The target is a bacterial anti-sigma factor antagonist.

Target sequence: MEIKSNLENGVLHVSIIGAVDNEKAEELKALFQELLQKDFTEAVFDLTYVPFITSSGIGKFLIFYKNVMSKGKKMRVQGINSNLLELFKSIKLDQLFPIEP

Starting minibinder: MSAEEKAYVKEQLKLVNEVIALYDADKAAEAEEVEDKIFALADEMLEKTGNQKLVNQANRALLAIFFPELKEEAKEFAAEFGVPLNQ

Predicted starting complex, target first:
Amino acid sequence: MEIKSNLENGVLHVSIIGAVDNEKAEELKALFQELLQKDFTEAVFDLTYVPFITSSGIGKFLIFYKNVMSKGKKMRVQGINSNLLELFKSIKLDQLFPIEP
Amino acid sequence: MSAEEKAYVKEQLKLVNEVIALYDADKAAEAEEVEDKIFALADEMLEKTGNQKLVNQANRALLAIFFPELKEEAKEFAAEFGVPLNQ
């Protein structure tokens, strides 16, 4: 799993490349804590190259969302495949933040 | 349902009640640690059993804390296992 981030015009662009398995979810936790310290108004996650994600990985997105909202910021997800979209919808994350294929 | 699957659901519902209590006490950081445990146990159960449907149901019980529209489903699920959710 590789993660690239770029902060530009108040938008934090985060590209995740590779599967988010149980081990990688712990790497996400540390990275998301670091990202939350950055001075952005919106975070955009690009999951184009993420074939699957575990419940632990999804939980990190939920925690990130709650922290972003507590600071008056926004987040959204794009580039998600149909299997991941169905998984995010199955636990209602699509009702918290925009999720686009 | 296997004894292992039943034990998993009961433990997850107990942890969901713990999260509820921690948010009620304004202890969000501690609640998030228990949420991490809930998701780690969900992954462990999926790996052991392949029962994605059960794992999704258990995860939605946690999400019912944040989504009022899930509360009735979570209540019915919890009652099925004899571990009522504290609201």

Every structure and outcome here comes from prediction, and none from measurement.

The first candidate carries binder mutations R60→M and F66→A, and predicted binding is far weaker. In the starting design, our initial template, R60 hydrogen-bonds to the backbone of target S90 and touches I91, while F66 rests against target K66. Methionine cannot make that bond and alanine offers little packing surface, but the model cannot place this binder reliably, so either loss could be responsible.

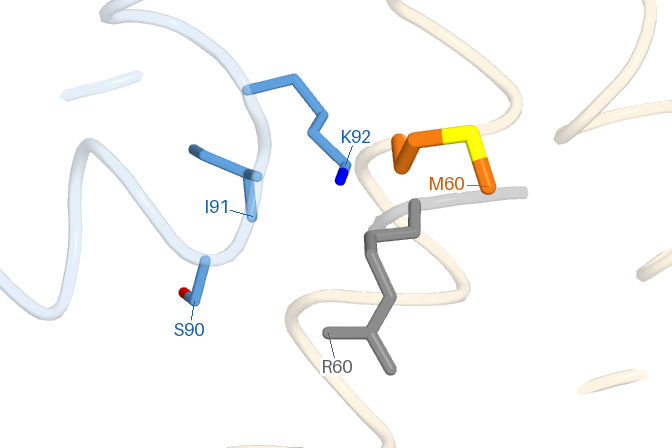
R60→M near target S90, I91 and K92, with the old side chain gray, the new one orange and target residues blue. Dashes in these pictures mark polar contacts in a single prediction; the text counts only contacts that most of the models share.

With L63→V and F66→L, the modelled interface improves, and this becomes the template. On binder helix 3, V63 keeps the contact with target L62 and adds L96, while L66 still meets target K66, so a ring appears unnecessary there. Binder E32 also gains a hydrogen bond to target N67.

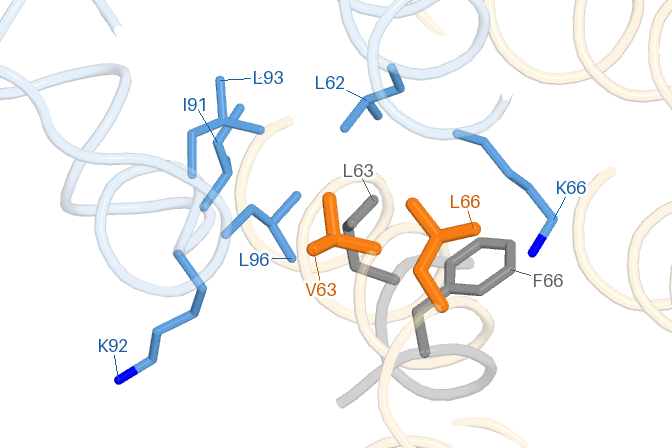
L63→V and F66→L among target L62, K66 and L96.

D36→H with D43→R, both on helix 2, is predicted to be very harmful and leaves no dependable binding mode. Template D36 forms salt bridges with target K29 and K60, and D43 hydrogen-bonds to the backbone of target S55 and S56. Removing both carboxylates probably undoes these polar anchors.

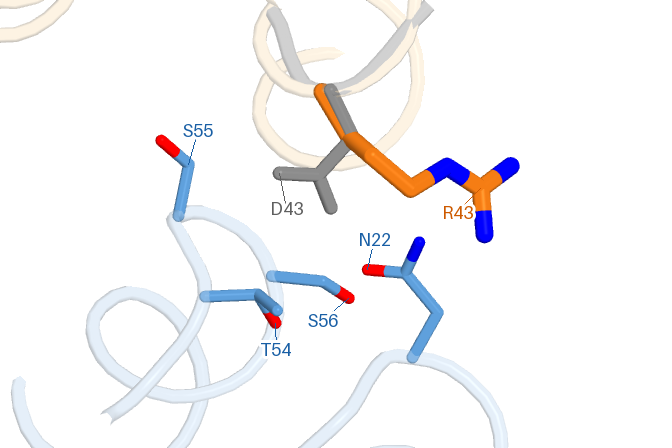
D43→R beside target N22, T54, S55 and S56.

Combining E32→F and F39→V makes the candidate much less likely to bind, by the model. Template E32 contacts target I63 and N67, while F39 lies across target S55, G59 and L62. No convincing complex emerges. Phenylalanine cannot replace E32's hydrogen bond, and valine may be too short to cover the surface that glycine leaves open.

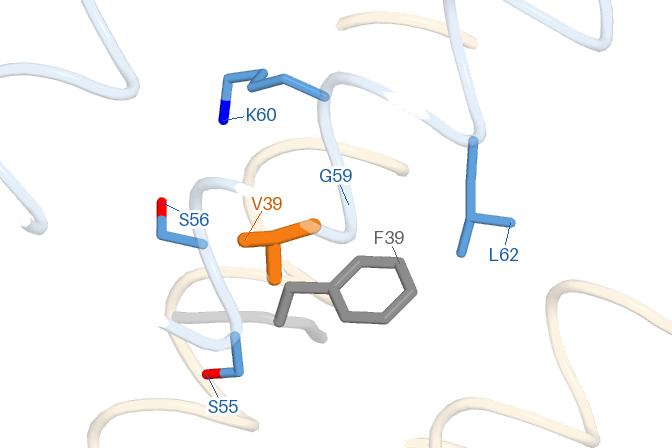
F39→V facing target S55, G59 and L62.

After F39→K and N59→Q, the modelled interface deteriorates sharply, and the binder's placement is uncertain. Lysine puts a charge where the ring covers target G59 and L62, and glutamine lengthens a side chain that hydrogen-bonds to target S55. Their effects cannot be separated.

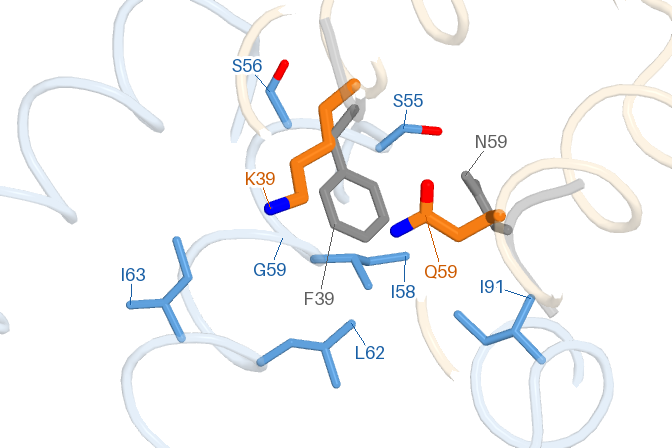
F39→K and N59→Q with target S55, G59, L62 and I91.

The next candidate has N59→L and F67→N; predicted binding is stronger, and both are carried forward. Binder position 59 trades its hydrogen bond to target S55 for nonpolar contact with I91. In the loop after helix 3, position 67 does the reverse, exchanging contact with target Y65 and L96 for a hydrogen bond to Q95. Binder D43 gains a bond to target S55, perhaps compensating for N59, and binder L62 now meets target L62.

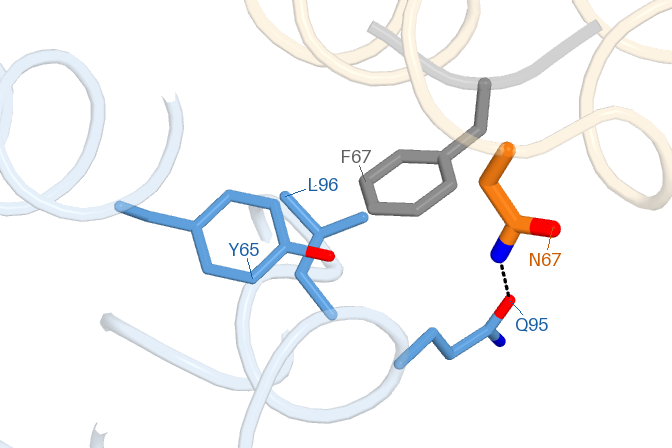
F67→N near target Y65, Q95 and L96.

E33→A and N67→R together weaken predicted binding. Binder E33 only grazes target K29, and alanine finds no lasting partner. R67 touches target L96 but gives up the hydrogen bond to Q95, which looks the likelier cost.

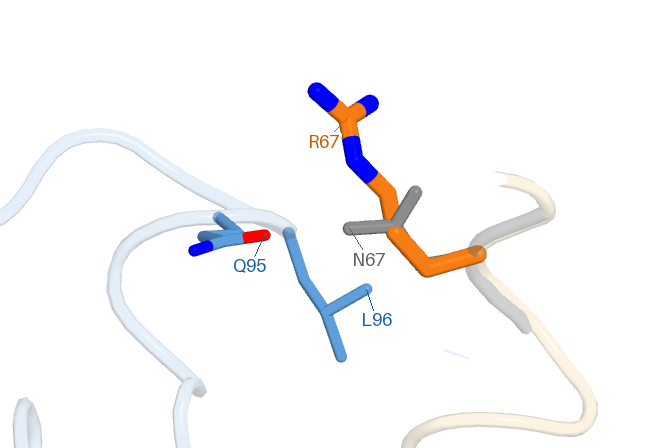
N67→R beside target Q95 and L96.

The pair E35→A and K75→R is predicted to be helpful and gives a new template. On helix 2, E35 has a salt bridge to target K66 and leans on I63, whereas alanine merely brushes I63. Position 75, on helix 4, makes no persistent target contact with either side chain. Binder L66 gains contact with target L62, and binder N67 with target L96, so better packing elsewhere may outweigh the lost bridge.

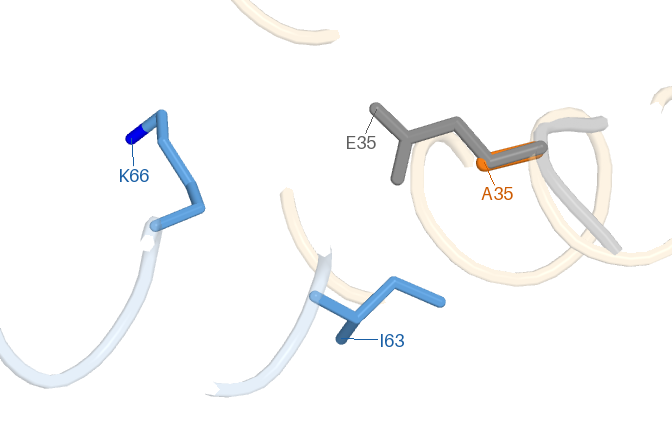
E35→A with target I63 and K66.

Introducing A29→K and R60→Q leaves the modelled interface about as good, and the template stays. Binder position 29 engages nothing on the target. Q60 reproduces arginine's bond to the backbone of target S90 and its contacts with I91 and K92, suggesting that the positive charge is dispensable.

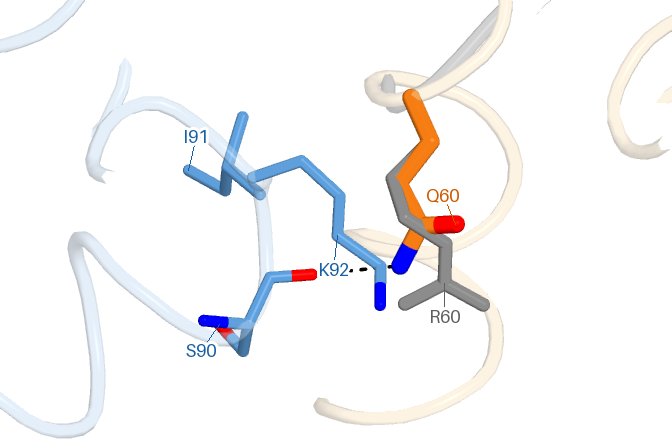
R60→Q alongside target S90, I91 and K92.

With F39→Y and N67→Y, predicted binding is much weaker. Y39 retains contact with target S55, G59 and L62. Y67 loses the bond to target Q95 but bonds to the backbone of L62 and packs widely around it. Meanwhile, binder R60 loses its bond to target S90, and binder L62 and L66 come off target L62. The added bulk may displace helix 3, though neither tyrosine is tested alone.

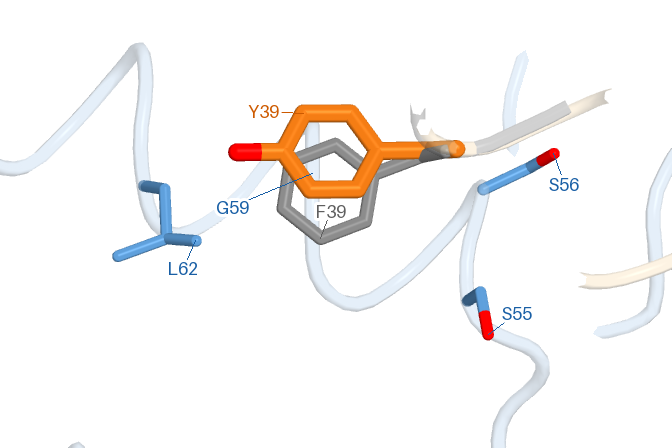
F39→Y against target S55, S56, G59 and L62.

E33→D plus K71→R is predicted to be harmless, with no gain to carry forward. In this comparison, either acid at binder position 33 forms a salt bridge with target K29, and neither base at 71 holds a target contact.

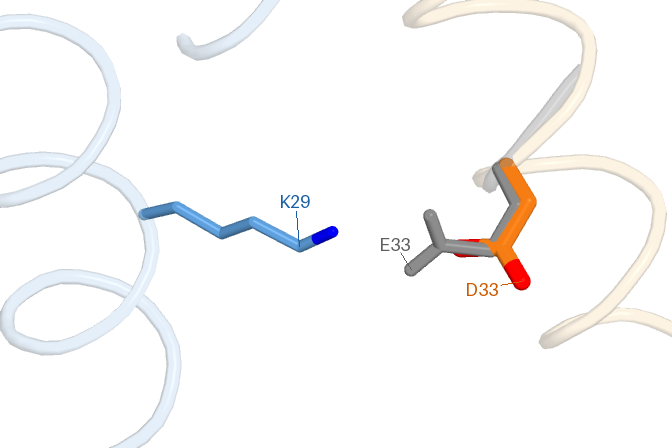
E33→D next to target K29.

Y23→E and Q52→A make little difference to predicted binding and are not kept. On helix 1, E23 replaces tyrosine's packing against target K66 with a salt bridge, while A52 loses only a glancing contact with target L87. As at binder position 35, pairing a charge with K66 seems to offer little.

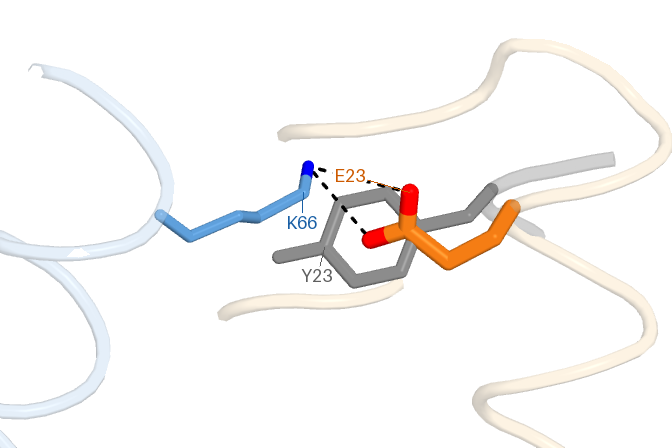
Y23→E next to target K66.

The candidate with E32→H and D43→T is far less likely to bind, by the model, which finds no trustworthy arrangement. Template E32 bonds to target N67, and D43 to both the backbone and side chains of target S55 and S56. A threonine hydroxyl probably cannot sustain that network, though histidine may also contribute.

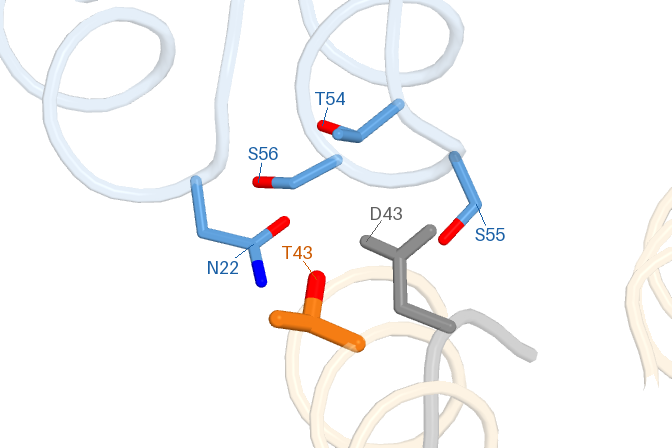
D43→T near target N22, T54, S55 and S56.

F39→Q and D43→N greatly weaken predicted binding, again without a reliable complex. Glutamine puts a polar group over target G59 and L62. Asparagine keeps aspartate's shape but loses its charge and turns an acceptor into a donor, plausibly a poor match for the backbone NH groups of target S55 and S56.

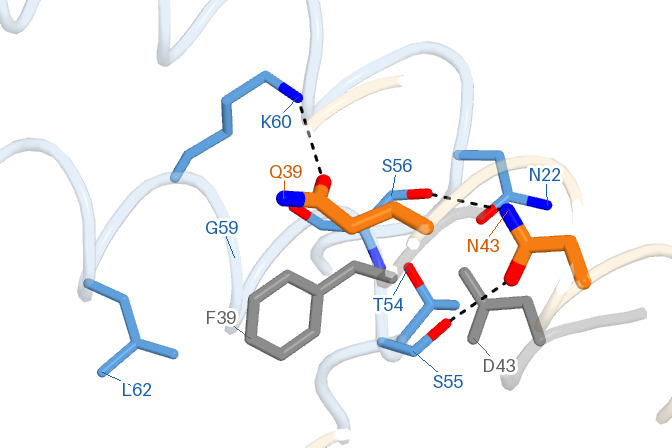
D43→N and F39→Q with target S55, S56, G59 and L62.

When E32→H accompanies V63→K, the modelled interface deteriorates severely, leaving the new contacts unknown. Template V63 sits against target K92 and L96, so lysine would bring a positive charge near both another lysine and a nonpolar surface. Histidine could also disturb the bond to target N67.

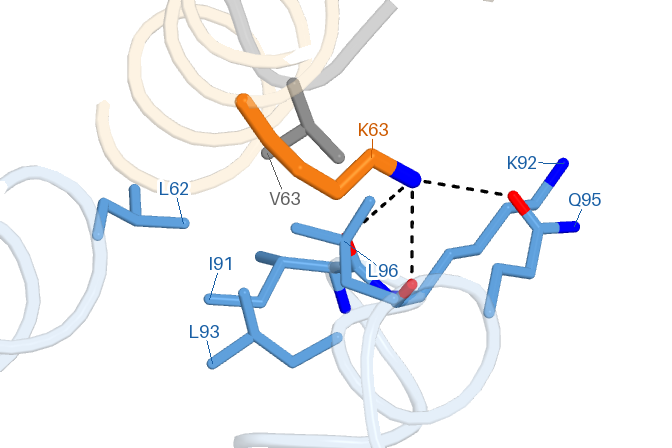
V63→K amid target L62, K92, L93 and L96.

N56→D with V63→L is roughly neutral in the model, so the template stands. D56 preserves the hydrogen bond to target S90 and the contact with I91. Restoring leucine shifts binder position 63 from target K92 and L96 to L62 and L93; this patch appears to accept either aliphatic residue.

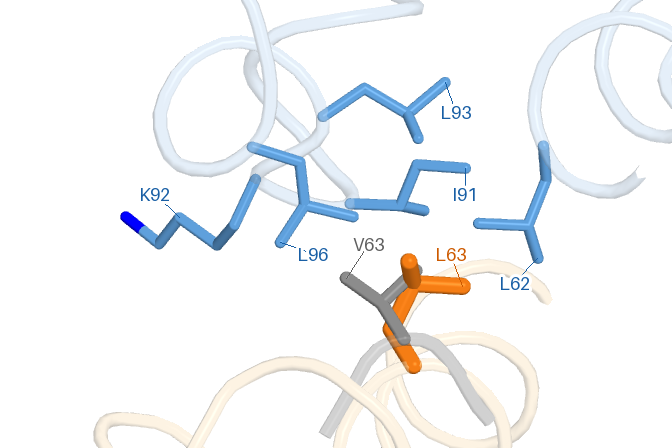
V63→L amid target L62, K92, L93 and L96.

Y23→S and A42→F are predicted to be strongly harmful together. Locally, little explains it: S23 hydrogen-bonds to target K66, and F42 presses against target S55, which alanine scarcely reaches. However, binder N56 and R60 both lose their bonds to target S90, so the large ring on helix 2 may shift how the binder sits.

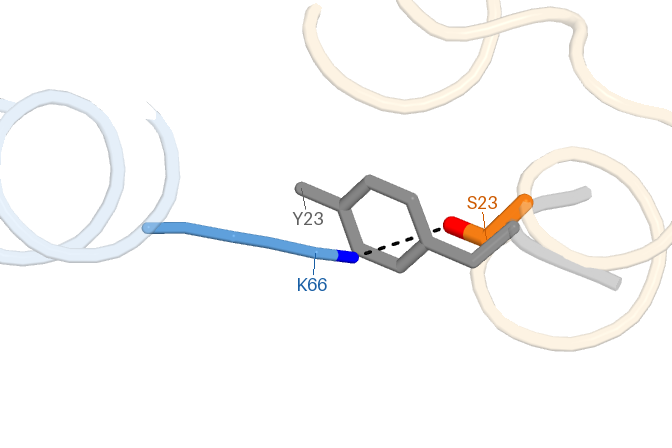
Y23→S beside target K66.

The best design carries E35→A, N59→L, L63→V, F66→L, F67→N and K75→R. Its interface is confidently modelled, and its predicted binding is far stronger than that of the starting design.

Final sequence: MSAEEKAYVKEQLKLVNEVIALYDADKAAEAEEVADKIFALADEMLEKTGNQKLVNQALRALVAILNPELKEEAREFAAEFGVPLNQ

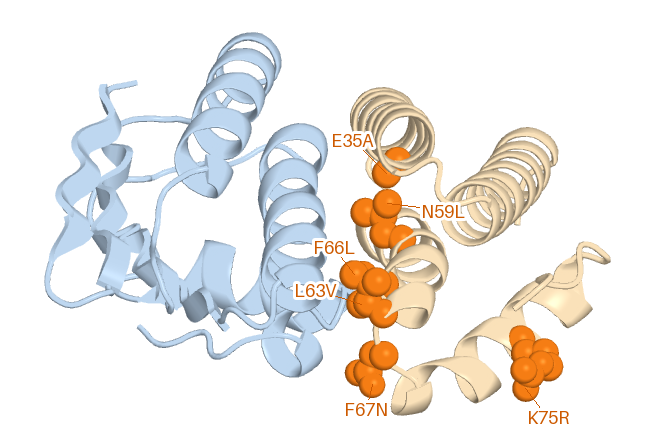
The final complex, with the target pale blue, the binder pale orange and side chains that differ from the start as orange spheres.

On binder helix 2, the predictions favor aspartate at 43 for target S55 and S56, phenylalanine at 39 over target G59 and L62, acids at 33 and 36 facing target K29 and, for 36, K60, and glutamate at 32 beside target I63 and N67. Every candidate altering 32, 36, 39 or 43 fares far worse, although each carries two mutations.

On helix 3, they favor aliphatic side chains at 59, 62, 63 and 66 against the target patch of L62, I91 and L96. Around these belong hydrogen-bonding residues at 56 and 60 for target S90, and asparagine at loop position 67 for target Q95. A salt bridge to target K66 appears optional. The paired results argue against a charge at 63, bulky residues at 42 or 67, and changes that cost the hydrogen bond to the backbone of target S90.